The target is the FecR C-terminal domain-containing protein from Bacteroidota, possibly a single domain of it: MPEPMALPTGQPQTLVFDHTPVVAVFKKLEAAYGIVINYDVDLLTGCELTAEFGSESLFEKLDLICRATESHYEVIDAQIVIYSKGCR

The starting binder is a nanobody, numbered sequentially along its chain: QVQLQESGGGLVQAGGSLRLSCAASGTTLSDVYNGWYRQAPGKQREWVAGIISPETKIYADFVKGRFTISRDNAKNTVFLQMNSLKPEDTAVYYCNRARSVSEAEDGPWGKGTQVTVSS

Co-folded model of the target and the binder:
Amino acid sequence: MPEPMALPTGQPQTLVFDHTPVVAVFKKLEAAYGIVINYDVDLLTGCELTAEFGSESLFEKLDLICRATESHYEVIDAQIVIYSKGCR
Amino acid sequence: QVQLQESGGGLVQAGGSLRLSCAASGTTLSDVYNGWYRQAPGKQREWVAGIISPETKIYADFVKGRFTISRDNAKNTVFLQMNSLKPEDTAVYYCNRARSVSEAEDGPWGKGTQVTVSS
């Protein structure tokens, strides 16, 4: 079970996305938290997010992203795996 | 007794604006998830936007930057500012409150407020 994760030291940040491809959002989260997020790029191409994320945990952010993209995630071997039906 | 009361709906021409309000009694809206949802006749209720804090908000893709969710903790009220309205936005709009995003659709649900956008 991975621990709840916070942003890296010295980086208390609000992350802001405006019509941002969800793949780019996931890449930013990978960099910010030092984690691996796996997903099917072809299914998520065309999914965009408009969101602000404050100091809430990574998992709360993932819950919101999954709500917005009708997806869910699981933690497998210390990686986040995103399951989605895709966006149109 | 927890009650949510939506207001601010009405008839508006396409391109117009409305500001929806959701006032709560019997509970607080601060520090929990609040969501706006909508339901058009013959369709399932669909999620529109959610807020956890002033810095943490997220919108459905169809919003396309047209709606803004906000919350005034002192008034125990959550808002949905809707701009650039389109006829497909016609629906009854509902708010809710949940301790977690994953349980946001469990209720309770109010009667909603009707938004009608004419072309």

The site comprises a target strand (T50 to F53), neighboring loops and a helix bearing D63, L64, R67 and A68. The binder's CDR2 pairs with the strand through backbone hydrogen bonds and sets I58 between strand and helix. Its Y33, W47 and CDR3 meet the helix, where binder E105 forms a salt bridge with target R67. All structures and changes in binding here are predicted, not measured. Each round modifies the best design so far, called the baseline, and substitutions always refer to the binder.

In the I52N/I58M variant, predicted binding is far weaker than in the starting design. Binder I52 normally rests on target E56 and L64, and I58 on target A51, F53, L64 and A68. A polar amide and a more flexible chain may suit these surfaces poorly, but the variant has no reliable pose to examine.

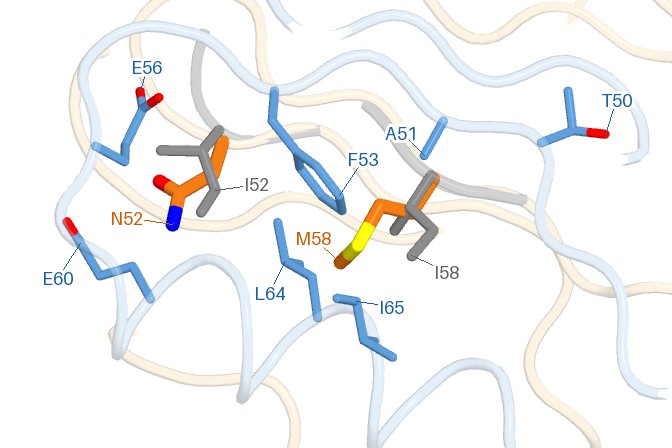
I52N/I58M on the earlier pose near target F53, E56 and L64, with old side chains gray, new ones orange and target residues blue. Dashes in these pictures mark polar contacts in a single prediction; the text goes by what most predictions agree on, which may be fewer bonds.

Relative to the same baseline, S53A lowers predicted affinity. The serine hydroxyl in CDR2 hydrogen-bonds to target E56, whereas alanine only grazes it. Binder I52 also loses touch with E56, and a nearby backbone bond to target G54 disappears, suggesting that the hydroxyl helps position the loop.

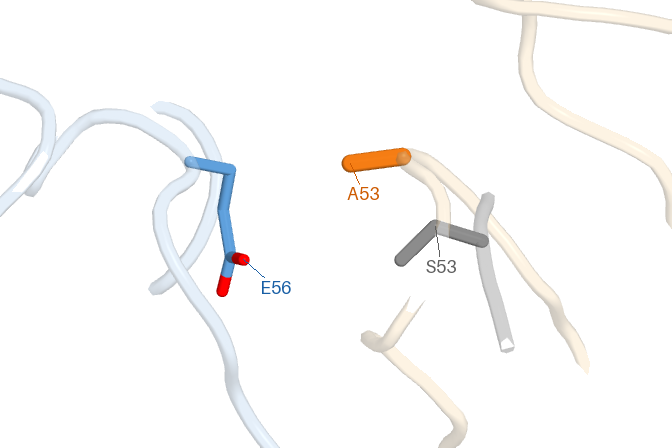
S53A beside target E56.

The T56R/K57Q variant is expected to lose much affinity. Binder T56 lies against target F53 and hydrogen-bonds to target G54 and E56, while K57 pairs through its backbone with target E52. No dependable pose emerges. Arginine probably cannot reproduce threonine's short-range bonds, although the lysine's lost charge may also matter.

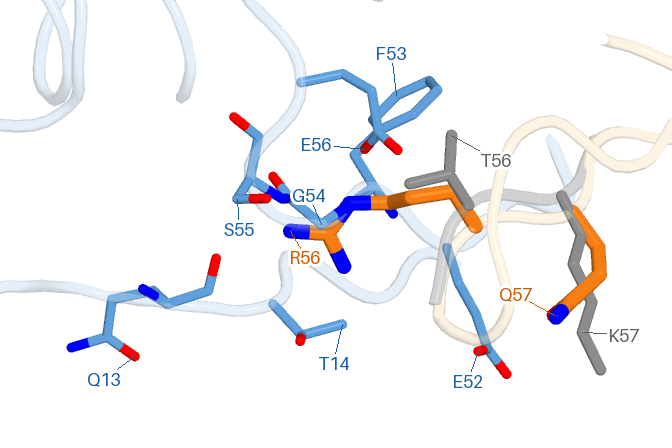
T56R/K57Q on the earlier pose, along target E52 to E56.

Round four evaluates I58L/A104P, which hurts modelled binding. Leucine keeps contact with target A51, L64 and A68 but trades F53 for L49. In CDR3, proline gives up alanine's faint contact with target R67. Other contacts appear elsewhere, so the interface offers no clear explanation.

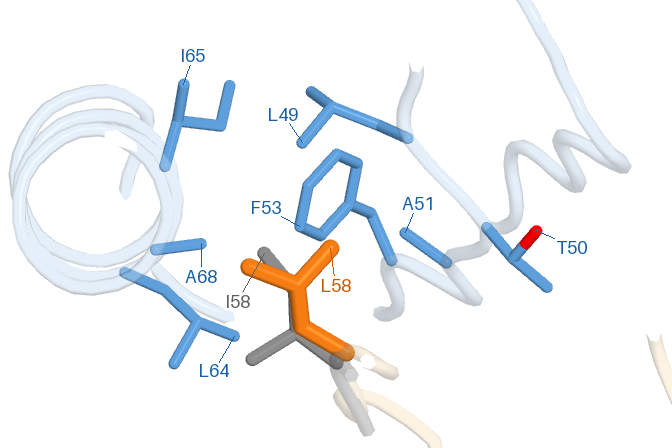
I58L among target L49, A51, F53, L64 and A68.

In the I52L/Y59F variant, predicted binding is stronger, and this design becomes the baseline. Binder L52 stays on target E56 but leaves L64. Binder F59 retains tyrosine's packing and backbone bond with target T50, so the hydroxyl appears dispensable. Binder Y33 and E103 now reach target R67, and I58 reaches target L49, while some other contacts lapse. The gain cannot be assigned to either substitution.

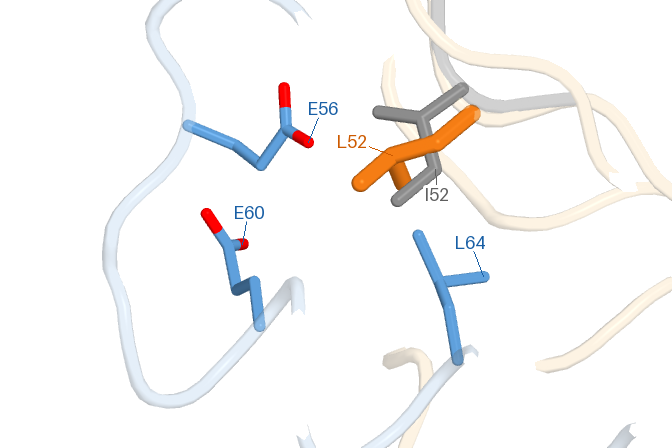
I52L near target E56, E60 and L64.

Against this new baseline, Y33E/E105W sharply lowers computed affinity. In CDR1, E33 still touches target L64 and forms a salt bridge with R67, but W105 loses the original bridge and scarcely meets that arginine. Binder V101 also loses its hold on target L64 and R67. Supplying the negative charge from another loop does not appear to compensate.

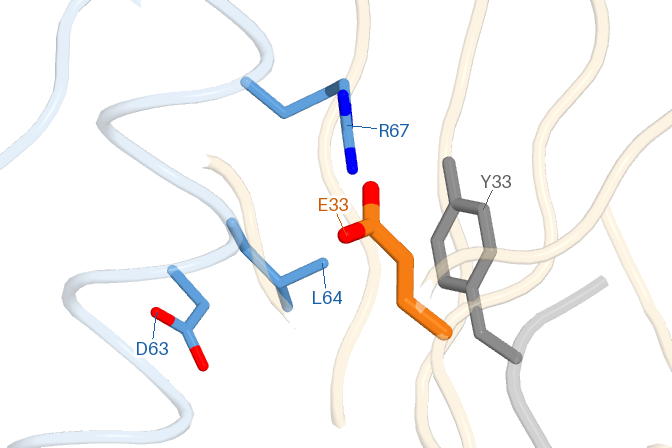
Y33E near target D63, L64 and R67.

The K57L/V101F variant is predicted to lose a great deal of affinity. Binder V101 sits on target D63 and L64, with its backbone bonded to R67. A phenyl ring may crowd that spot, and leucine removes a positive charge near target E52. With no trustworthy pose, both explanations remain tentative.

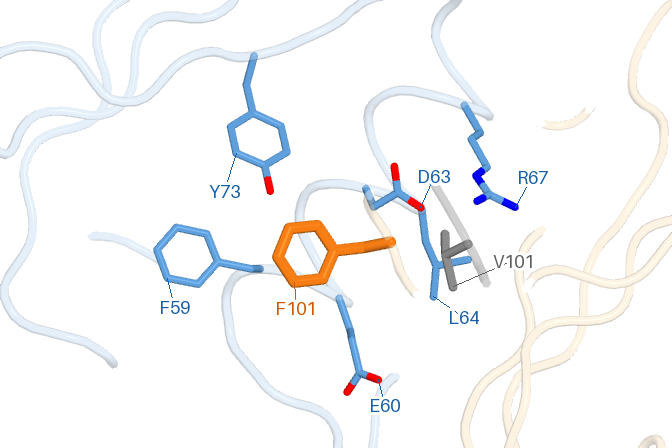
V101F near target E60, D63, L64 and R67.

Round eight tests K57E/S100D, which severely hurts predicted binding and leaves the pose uncertain. Binder K57 pairs with target E52, and S100 in CDR3 only brushes target R67. Adding acids to face a site already rich in them plausibly causes repulsion.

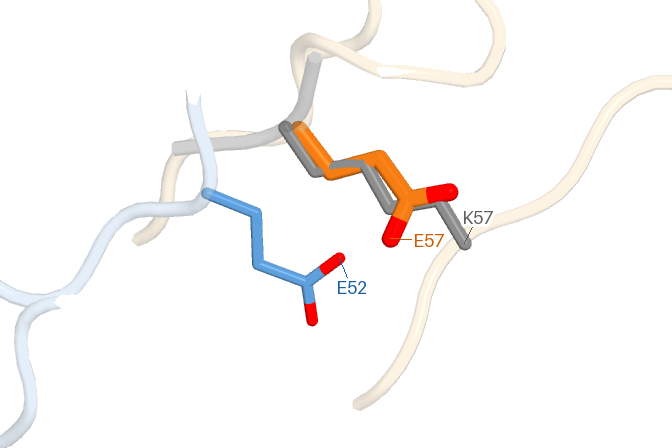
K57E on the earlier pose, beside target E52.

In the S102I/E105Q variant, modelled binding is much weaker than at baseline. Position 102 exchanges a marginal contact with target D63 for an equally marginal one with R67. Glutamine at 105 still lies against target R67 but cannot form a salt bridge. Since it resembles glutamate in size, the missing charge is a likely contributor.

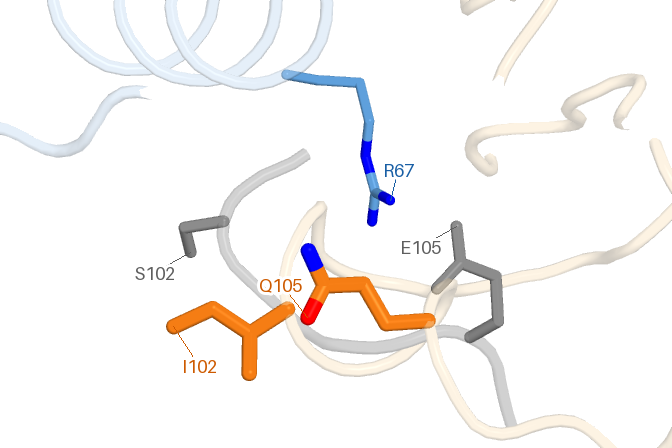
S102I/E105Q near target R67, with the old binder laid onto the new pose.

Compared with the baseline, Y33G/I58T greatly lowers predicted affinity. Glycine removes the ring covering target L64 and R67, and threonine brings a smaller, polar side chain to target L49, A51, L64 and A68. The pose is unresolved, but both substitutions would be expected to reduce nonpolar burial.

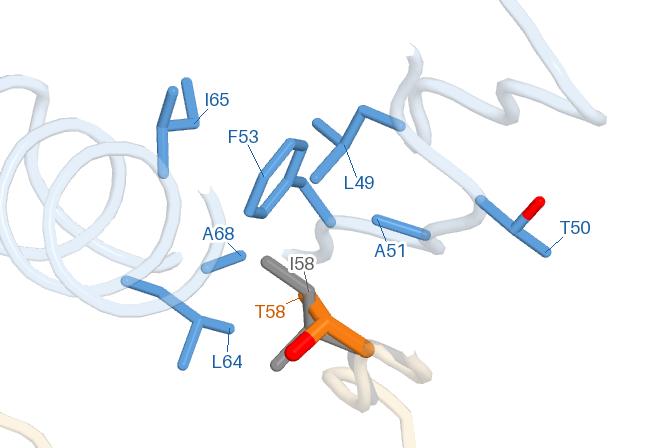
I58T among target L49, A51, L64 and A68.

The Y33R/V101A variant is expected to lose substantial affinity, and it cannot be placed with confidence. Arginine would put a positive charge near target R67 where tyrosine packs, and alanine would cover less of target D63 and L64 than valine does.

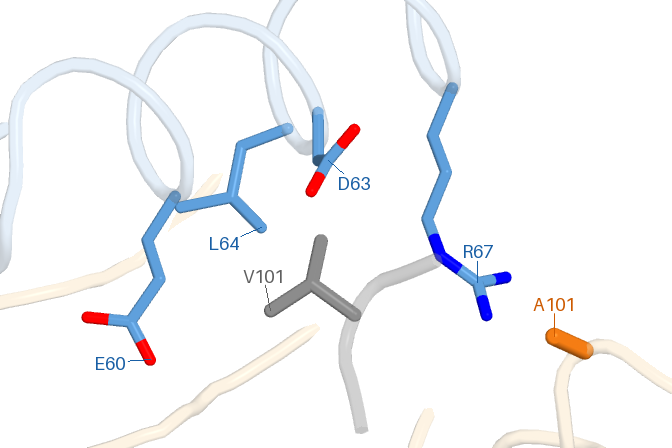
V101A on the earlier pose, near target D63, L64 and R67.

Round twelve examines I58E/V101A, which badly hurts computed binding. Again no reliable pose is found. Besides trimming the valine's contact with the helix, the pair would place a carboxylate among the nonpolar target residues around binder I58, where shedding water is probably costly.

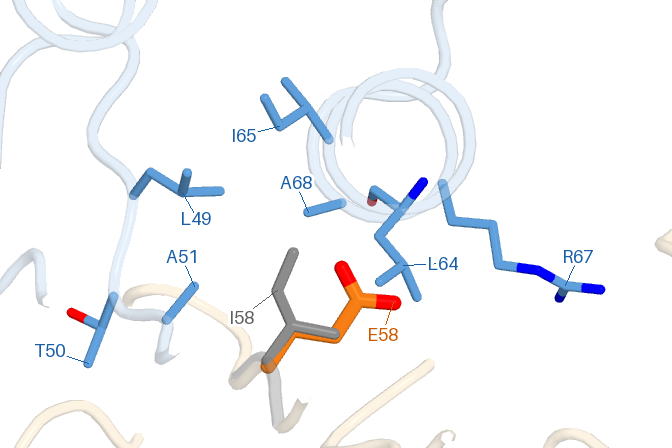
I58E on the earlier pose, among target L49, A51, L64 and A68.

In the E105Y variant, predicted binding is far weaker. The salt bridge to target R67 disappears, and tyrosine finds no lasting contact in its place. This lone substitution isolates position 105 and, consistent with the tryptophan and glutamine variants, suggests that its negative charge matters.

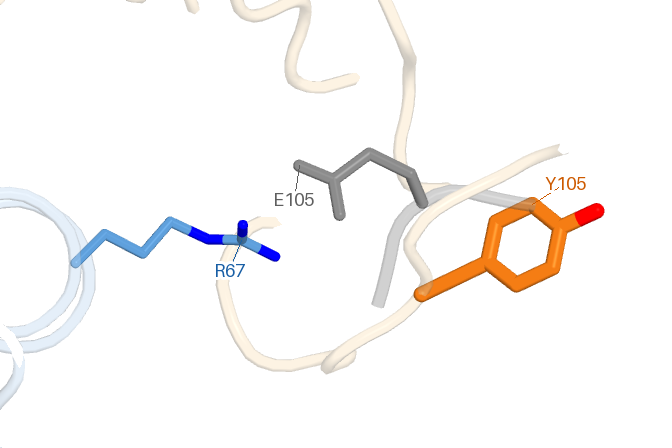
E105Y near target R67.

Set against the baseline, T56L/I58N steeply lowers expected affinity. Leucine lacks the hydroxyl that threonine offers to target G54 and E56, while asparagine brings an amide to the nonpolar patch around target L64. Polar and nonpolar groups thus seem misplaced at both positions, though no credible pose is available to confirm it.

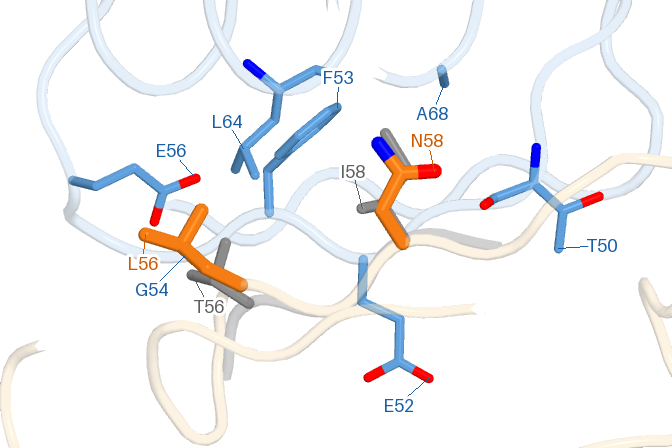
T56L/I58N on the earlier pose, near target F53, G54, E56 and L64.

The Y33M/S100G variant is predicted to lose affinity by a wide margin. Methionine preserves tyrosine's contacts with target L64 and R67, and glycine gives up only a faint touch on R67. However, binder V101 loses its contacts with target D63, L64 and R67. A more flexible CDR3, or weaker support from position 33, could account for this.

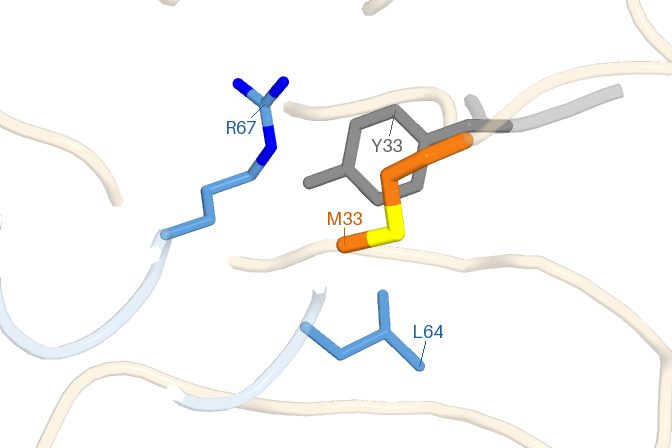
Y33M against target L64 and R67.

Round sixteen evaluates F59W/S100R, which helps predicted binding and is carried forward. Tryptophan keeps the backbone bond to target T50 and extends its packing from T50 across A51 and E52. Binder R100 makes no persistent contact. Binder W47 regains target R67 and E55 regains its backbone bond to target G54, while Y33, V101 and E103 lose interactions with R67. The broader ring is a plausible source of the gain, but it is not tested alone.

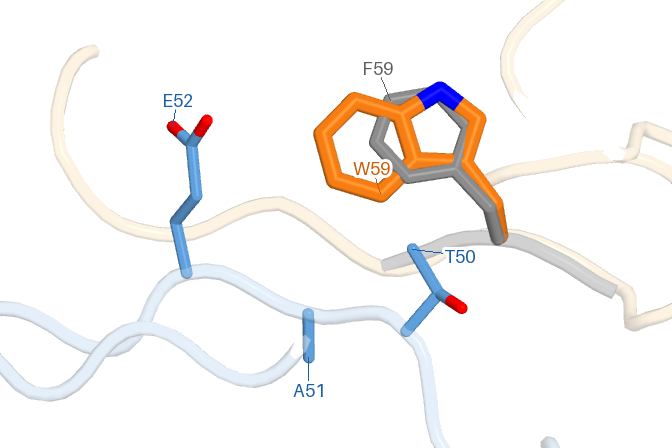
F59W along target T50, A51 and E52.

In the S102F variant, modelled binding is stronger than in that baseline, and the substitution is kept. Serine here has no stable target contact, whereas phenylalanine lies against target C66 and R67. Binder R100 also now forms a salt bridge with target D63. The ring probably helps both by covering more of the helix and by repositioning CDR3.

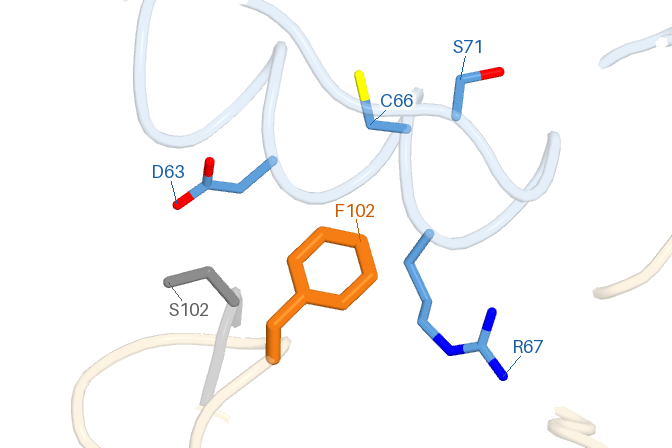
S102F near target D63, C66, R67 and S71.

The best design overall carries I52L/Y59W/S100R/S102F, has a confidently modelled interface and is predicted to bind far better than the starting nanobody: QVQLQESGGGLVQAGGSLRLSCAASGTTLSDVYNGWYRQAPGKQREWVAGILSPETKIWADFVKGRFTISRDNAKNTVFLQMNSLKPEDTAVYYCNRARRVFEAEDGPWGKGTQVTVSS

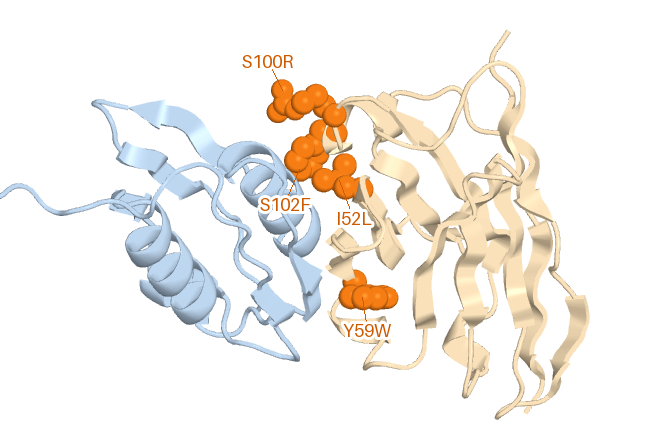
The final complex, with the target pale blue, the binder pale orange and side chains that differ from the start as orange spheres.

The predictions favor a binder whose CDR2 pairs with the target strand, with small hydroxyl side chains at 53 and 56 for target E56, leucine at 52 and a broad aromatic ring at 59. Along the helix, they favor glutamate at 105 for target R67 and phenylalanine at 102 over target C66 and R67, accompanied by arginine at 100 for target D63. Binder Y33, I58 and V101 supply the packing around target L64 and, like K57, are best retained, although their replacements are tested only in pairs.

The clearest things to avoid, on these predictions, are losing the hydroxyl at 53 or the acid at 105. Less directly, the results argue against polar groups at 58, added acids at 57 and 100, and changes in size that could unseat V101 from the helix.